Shaping an antibody against a charged helical face of PC4

A protein surface that mixes charged and greasy side chains poses a chemical problem: a binder must cover the hydrocarbon while giving each charge a partner to replace the water it loses. The helical site considered here, on transcriptional coactivator p15 (PC4) from Clostridia, sets glutamates and arginines among leucines and a valine. None of the binders described has been made or assayed, so all structures and effects on binding are predictions.

The target sequence is MITINKSGNEQLRIQSGTYKGIEYIDIRVYYYNAAQQEWKPSRKGVAFKRELLLEVVRALEQVAGEHKQQAS

The starting antibody Fv is VH: EVQLVESGGGLVQPGGSLRLSCAASEFTVSSHAMSWVRQAPGKGLEWVSVIYPSGSTYYADSVKGRFTISRDSSKNTLYLQMNSLRAEDTAVYYCAREDENLAFDYWGQGTLVTVSS VL: DIQMTQPPSPLFASVGDRVTITCRASQSIRNYLAWYQQKPGKAPKLLIYKASNLESGVPSRFSGSGSETEFTLTISSLQPDDFATYYCQQYRITSLTFGQGTKVEIK

Modelled complex:
Amino acid sequence: MITINKSGNEQLRIQSGTYKGIEYIDIRVYYYNAAQQEWKPSRKGVAFKRELLLEVVRALEQVAGEHKQQAS
Amino acid sequence: EVQLVESGGGLVQPGGSLRLSCAASEFTVSSHAMSWVRQAPGKGLEWVSVIYPSGSTYYADSVKGRFTISRDSSKNTLYLQMNSLRAEDTAVYYCAREDENLAFDYWGQGTLVTVSS
Amino acid sequence: DIQMTQPPSPLFASVGDRVTITCRASQSIRNYLAWYQQKPGKAPKLLIYKASNLESGVPSRFSGSGSETEFTLTISSLQPDDFATYYCQQYRITSLTFGQGTKVEIK
Repeated sequence: MITINKSGNEQLRIQSGTYKGIEYIDIRVYYYNAAQQEWKPSRKGVAFKRELLLEVVRALEQVAGEHKQQAS
Repeated sequence: EVQLVESGGGLVQPGGSLRLSCAASEFTVSSHAMSWVRQAPGKGLEWVSVIYPSGSTYYADSVKGRFTISRDSSKNTLYLQMNSLRAEDTAVYYCAREDENLAFDYWGQGTLVTVSS
Repeated sequence: DIQMTQPPSPLFASVGDRVTITCRASQSIRNYLAWYQQKPGKAPKLLIYKASNLESGVPSRFSGSGSETEFTLTISSLQPDDFATYYCQQYRITSLTFGQGTKVEIK
């Protein structure tokens, strides 16, 4: 699991899991519940089959390159 | 072991069409990104097209609108439909598999396409 | 598209030489670089992935280095089996472009 701080009360969590024999990647906003003193998943997120991961990574890299090209 | 076997190459006139096939064994073609890569005689490697597990397809600018990559999961086979062929399309055509962390880890032996009048 | 540039061919060398082949990208490819070896009449063979990782079964005399835009393939002591053409390839983004190739020939 990889955690990226989004704000004081929110984290972006990236993790893999298995459901019914299929491996998934989940990218989700977690929020800190002060009353329960624990991080909880929100409805804001996506999950996709691991077989899509290569295409997703390349899409993110493409977006990163387009921003850099536009700025130069 | 993983094997990729290309077929369908041959001699064709400019403006003609060919369909290349790549039969895969020991893995499911629809579970990997699959590409066509070509090499003109005496020249370097040129990426042509990819199909991702999602079904999304992408093409080099030199072949956009003329070539179509596809697959048939029931036959575990990758295809390249080549239309409006030009002399510059003359090449050995390889199919290649990508691993998530490795680039092209397996290649076929290639099939020669010659576009000549 | 990301342009990949290799030095002009051929590169002349003798058995036992330390051979260095460079590859430059027109923009950052982080470490998404592969090196391939190709002999006449054969399909390319993967040597190096992620710029510096040796593919299984590749002799330890091969090594890769670099990141971002500048990359190097090194053969520490050239062997007779190493006379071939070497290609770099970026795989950071789709349009998976190759360098022009560097042919290593006997001096």

HC and LC mark the binder's heavy and light chains, and residues without either label belong to the target. Numbering is sequential along each chain and follows no antibody convention. Each round makes one or two swaps in the best design so far and is judged against it.

The first round pairs HC S31I with HC Y52M, and is predicted to destabilize the complex greatly. HC Ser31 only grazes Glu51, but HC Tyr52 lies against Leu54 and Glu55 and hydrogen-bonds to Arg58. The variant cannot be placed reliably. Methionine lacks the ring and hydroxyl, a plausible cause, though the swaps cannot be separated.

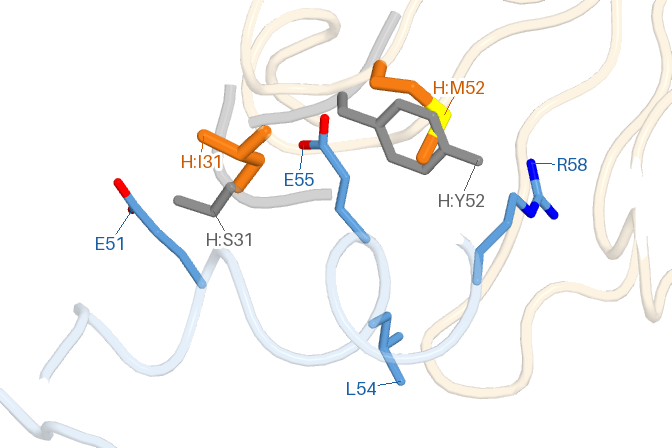
HC S31I and HC Y52M near Glu51, Leu54, Glu55 and Arg58, with old side chains gray, new ones orange and target residues blue. These views use one predicted model apiece and draw its polar contacts as dashes; the text follows the consensus of the predictions, so the two can differ.

LC Y91W comes out behind in the prediction. LC Tyr91 holds Arg58 through a backbone hydrogen bond, which a larger ring does nothing obvious to help. With tryptophan the binding mode becomes uncertain, perhaps through crowding.

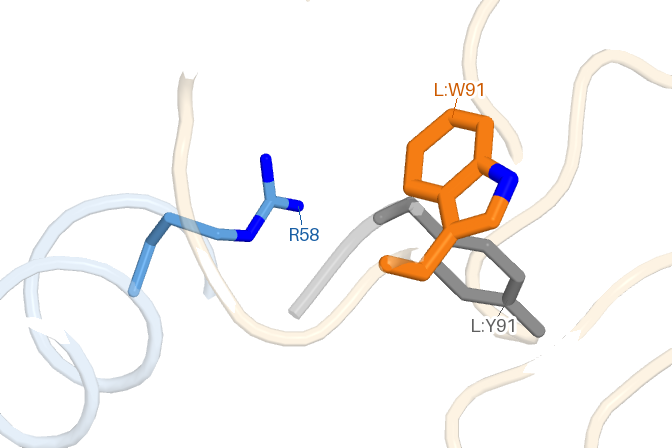
LC Y91W beside Arg58.

With HC Y52K and LC Y32R together, the antibody is far less likely to bind, by the model. No dependable complex emerges. The swaps remove both the tyrosine at Arg58 and LC Tyr32, which rests on Glu61 and hydrogen-bonds to it. Flexible cations may be poor substitutes for these rings, even near glutamates.

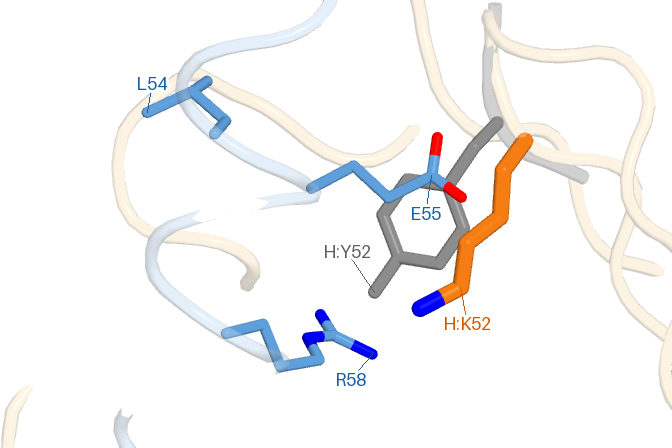
HC Y52K with Leu54, Glu55 and Arg58.

HC S56N is predicted to boost binding. The serine hydrogen-bonds to Glu55, and asparagine keeps that bond while also resting against the glutamate. The longer amide seems to add contact without giving up a donor. This swap is carried forward.

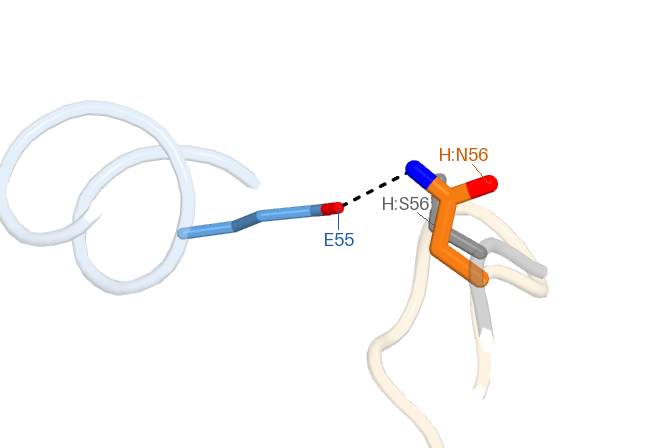
HC S56N beside Glu55.

LC R92Y falls far behind in the prediction. LC Arg92 lies along Glu61 and forms a salt bridge with it, although it is also near the like charge of Lys68. Tyrosine leaves no trustworthy arrangement, suggesting that the bridge outweighs any repulsion.

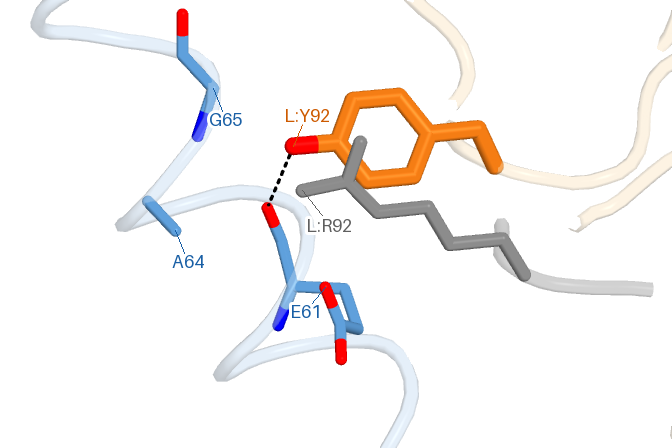
LC R92Y with Glu61, Ala64 and Gly65.

HC S54I is predicted to diminish binding sharply. HC Ser54 donates a hydrogen bond to Glu55, whereas isoleucine offers that carboxylate only branched hydrocarbon. The model finds no convincing fit, which could reflect either lost polarity or added bulk.

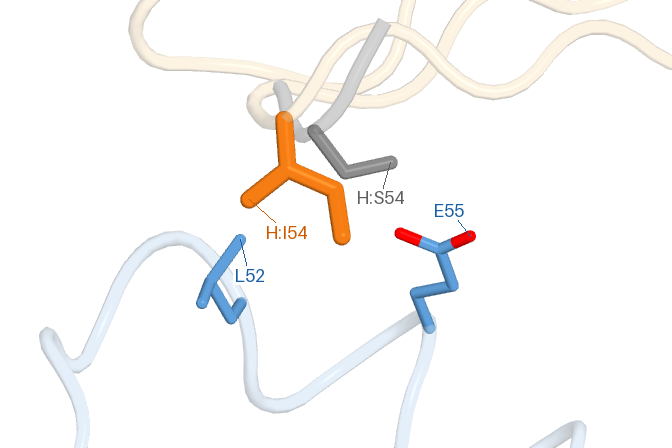
HC S54I, laid onto the earlier design's pose, with Leu52 and Glu55.

Combining HC P53Q with LC Y32Q is predicted to destabilize the complex. HC Gln53 touches Glu51 as the proline does, but LC Gln32 loses the tyrosine's hold on Glu61. Elsewhere, HC Tyr58 gains a hydrogen bond to Glu55 and HC Glu98 leaves Leu54. The loss at Glu61 is a likely contributor, though neither swap is isolated.

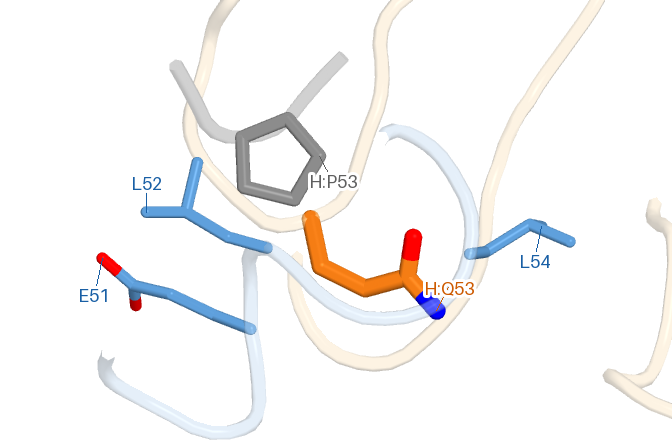
HC P53Q with Glu51, Leu52 and Leu54.

LC R92S makes the antibody less likely to bind, by the model. Serine merely brushes Arg58 and Glu61, the salt bridge disappears, and LC Tyr32 also loses its hydrogen bond to Glu61. The arginine may therefore help hold the glutamate where its neighbor can reach it.

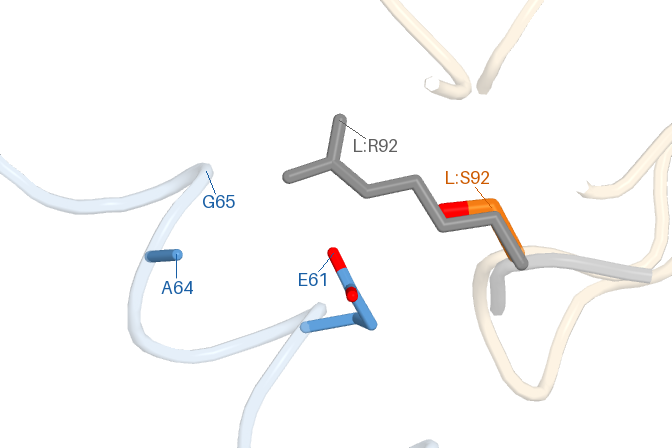
LC R92S with Glu61, Ala64 and Gly65.

For HC S54T, the prediction is a strongly destabilized complex. Threonine retains the kind of hydroxyl that serine offers Glu55 and adds only a methyl group, yet the variant has no reliable placement. Taken with isoleucine, this suggests little room for branching.

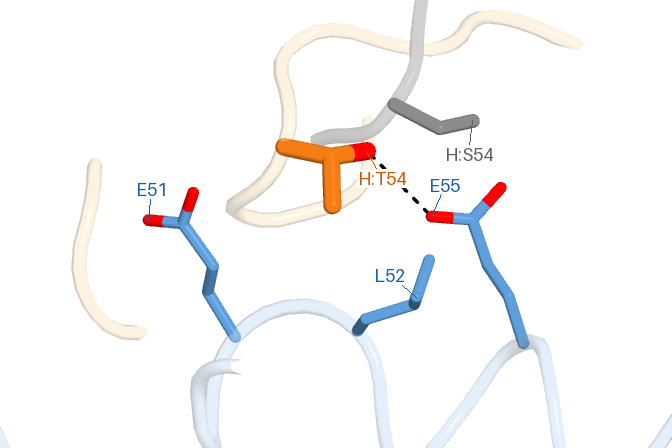
HC S54T with Glu51, Leu52 and Glu55.

LC R92G with LC L96T comes out far behind in the prediction. The pair removes both the salt bridge to Glu61 and the leucine that leans on Arg58, and no credible complex remains. Since other replacements of LC Arg92 already do harm alone, the threonine's share is unknown.

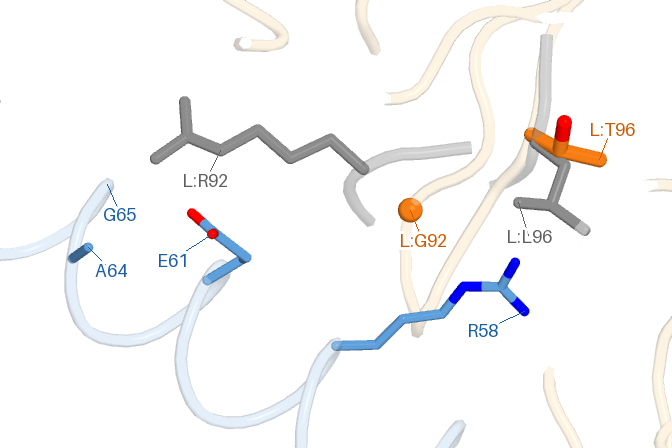
LC R92G and LC L96T, laid onto the earlier design's pose, with Arg58, Glu61, Ala64 and Gly65.

HC P53A and LC T94Q together are predicted to stabilize the complex. Alanine preserves the proline's contact with Glu51, while glutamine settles against Arg58, which the threonine hardly reaches. HC Glu100 also gains contact with Leu54, and LC Tyr32 with Val57. A freer loop or a longer side chain could be responsible, and both swaps are retained.

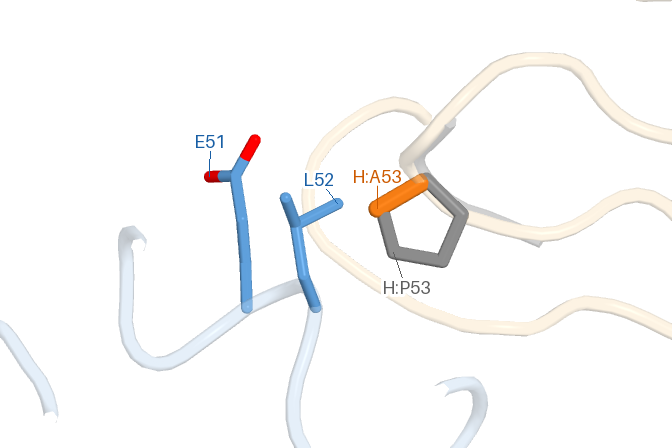
HC P53A with Glu51 and Leu52.

The pairing of LC Y32H and LC R92Y is predicted to diminish binding severely. It replaces both the hydrogen-bonding tyrosine and the bridging arginine at Glu61, and the antibody's position becomes uncertain. LC R92Y is very damaging by itself, so little can be inferred about histidine.

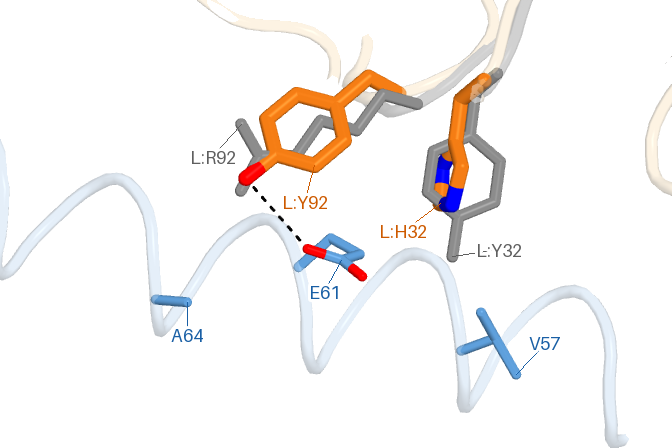
LC Y32H and LC R92Y with Val57, Glu61 and Ala64.

HC S30G with LC Y32P leaves the design less likely to bind, by the model. Neither new residue keeps a steady contact. The serine gives up only a faint touch on Glu51, but the tyrosine gives up Val57 and Glu61, making it the likelier cause. LC Arg30 also stops lying against Glu61, and LC Gln94 against Arg58.

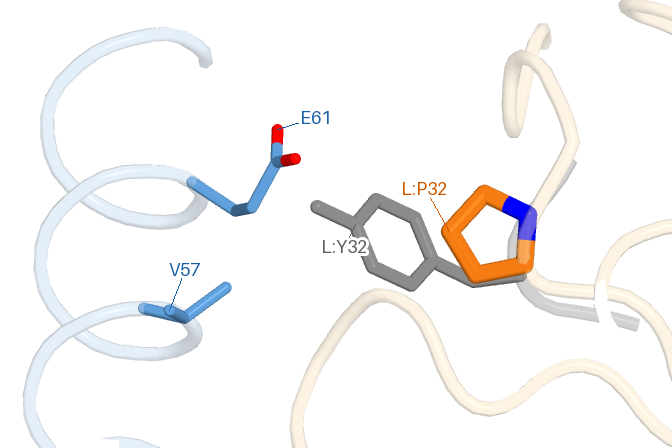
LC Y32P with Val57 and Glu61.

HC A53S comes out behind in the prediction. Serine keeps the contact with Glu51 and adds a hydrogen bond to its backbone, while HC Glu100 slips off Leu54. The new bond may not repay the cost of stripping water from a hydroxyl.

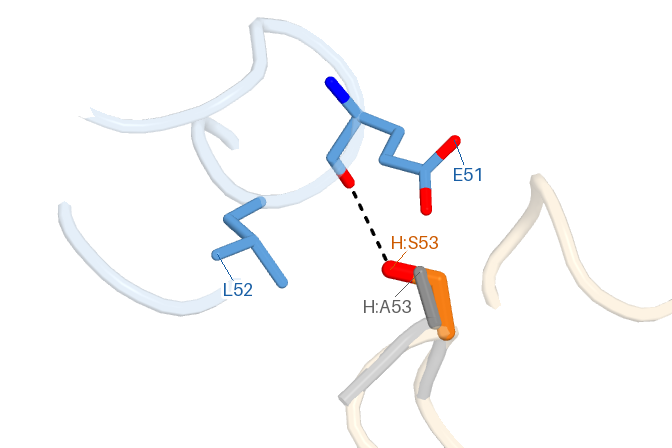
HC A53S with Glu51 and Leu52.

With HC S54K and LC Q94Y, binding is predicted to diminish greatly. The serine's bond to Glu55 and the glutamine's contact with Arg58 give way to an unresolved binding mode. Lysine complements the glutamate's charge but may be too large, consistent with the other swaps of HC Ser54; the tyrosine's role is unclear.

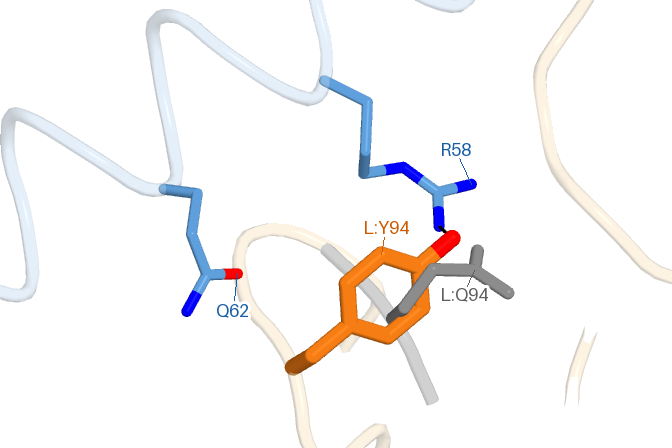
LC Q94Y with Arg58 and Gln62.

LC I93R is predicted to destabilize the complex. Isoleucine lies across Glu61 and Gln62, whereas arginine touches Glu61, hydrogen-bonds to its backbone and abandons Gln62. It forms no salt bridge, so another cation near LC Arg30 and LC Arg92 may be a poor trade for nonpolar contact.

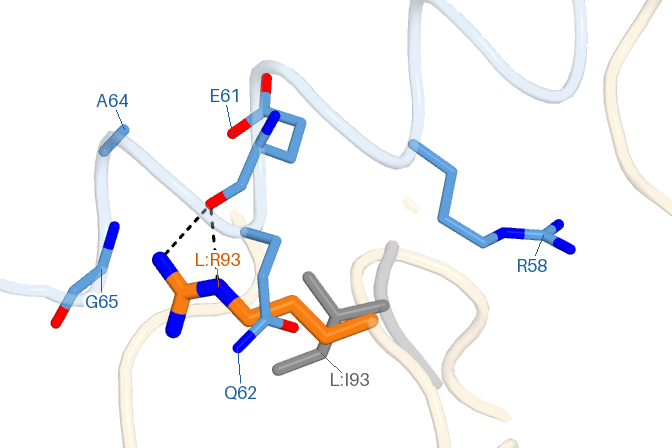
LC I93R with Arg58, Glu61, Gln62, Ala64 and Gly65.

LC Y91G comes out ahead in the prediction and is kept. The backbone hydrogen bond to Arg58 survives without the ring. HC Ala33 and HC Leu102 now meet Leu54, and HC Glu100 shifts its packing from Leu54 to Arg50, although LC Gln94 leaves Arg58. Removing bulk apparently lets the heavy chain settle closer, which also fits the tryptophan result.

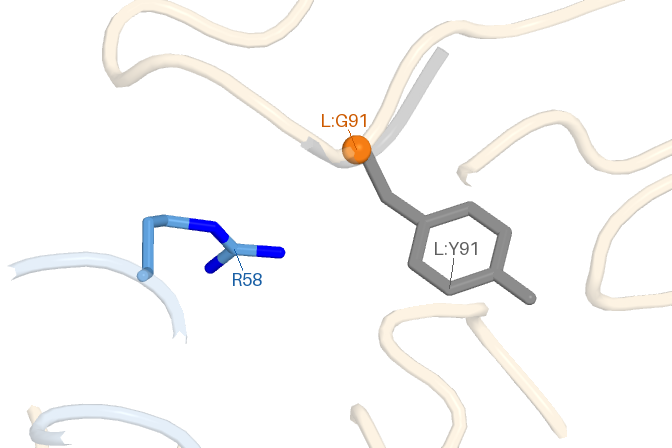
LC Y91G beside Arg58.

HC L102Y leaves predicted binding essentially unchanged and is not adopted. Leucine touches Leu54, Val57 and Arg58. Tyrosine keeps Leu54 and Val57 but not Arg58, and HC Ala33 loses Leu54. The broader ring may compensate, though the contacts do not show how.

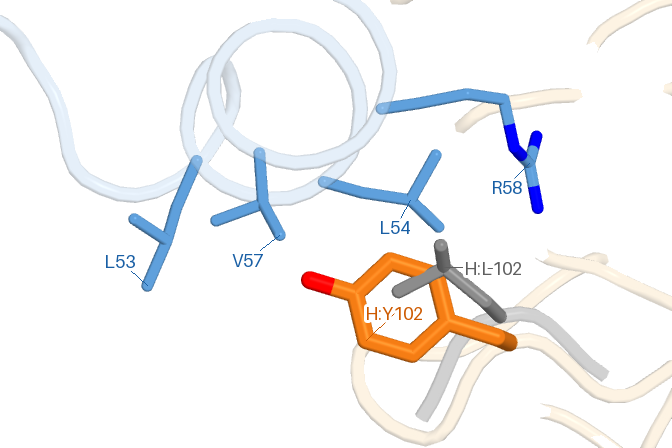
HC L102Y with Leu53, Leu54, Val57 and Arg58.

The best design overall carries HC P53A, HC S56N, LC Y91G and LC T94Q. It comes out far ahead of the start in the prediction, with moderate confidence in its interface.

Its sequence is VH: EVQLVESGGGLVQPGGSLRLSCAASEFTVSSHAMSWVRQAPGKGLEWVSVIYASGNTYYADSVKGRFTISRDSSKNTLYLQMNSLRAEDTAVYYCAREDENLAFDYWGQGTLVTVSS VL: DIQMTQPPSPLFASVGDRVTITCRASQSIRNYLAWYQQKPGKAPKLLIYKASNLESGVPSRFSGSGSETEFTLTISSLQPDDFATYYCQQGRIQSLTFGQGTKVEIK

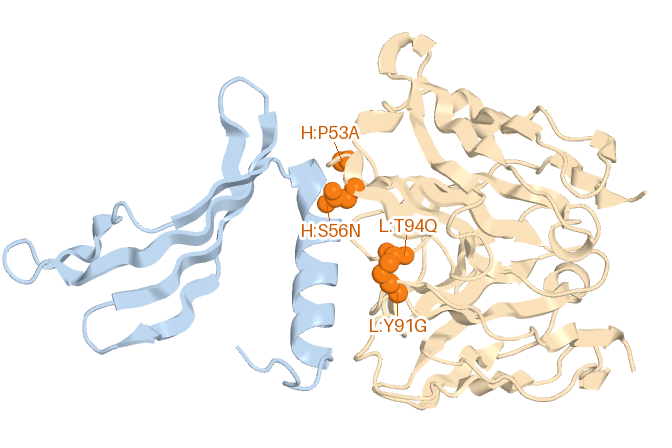
The final complex, with the target pale blue, the binder pale orange and side chains that differ from the start as orange spheres.

The predictions favor a binder that pairs the target's charges while covering Leu54 and Val57. Glu61 is best served by LC Arg92, supported by LC Arg30 and LC Tyr32. Glu55 favors compact donors, with an unbranched serine at HC 54 and asparagine at HC 56. Arg58 is held by HC Glu98, HC Tyr52, LC Leu96 and the backbone at LC 91, where glycine fares best, while Arg50 pairs with HC Glu100. Near Glu51, HC Ser31 supplies a hydrogen bond and alanine is preferred to serine at HC 53. The nonpolar patch accepts leucine or tyrosine at HC 102.

The model disfavors enlarging HC 54 or LC 91, replacing LC Arg92, and putting arginine at LC 93. It also argues for keeping HC Tyr52 and LC Tyr32, although these change only in paired swaps. An added hydrogen bond or positive charge is not enough to improve predicted binding when it costs contact elsewhere.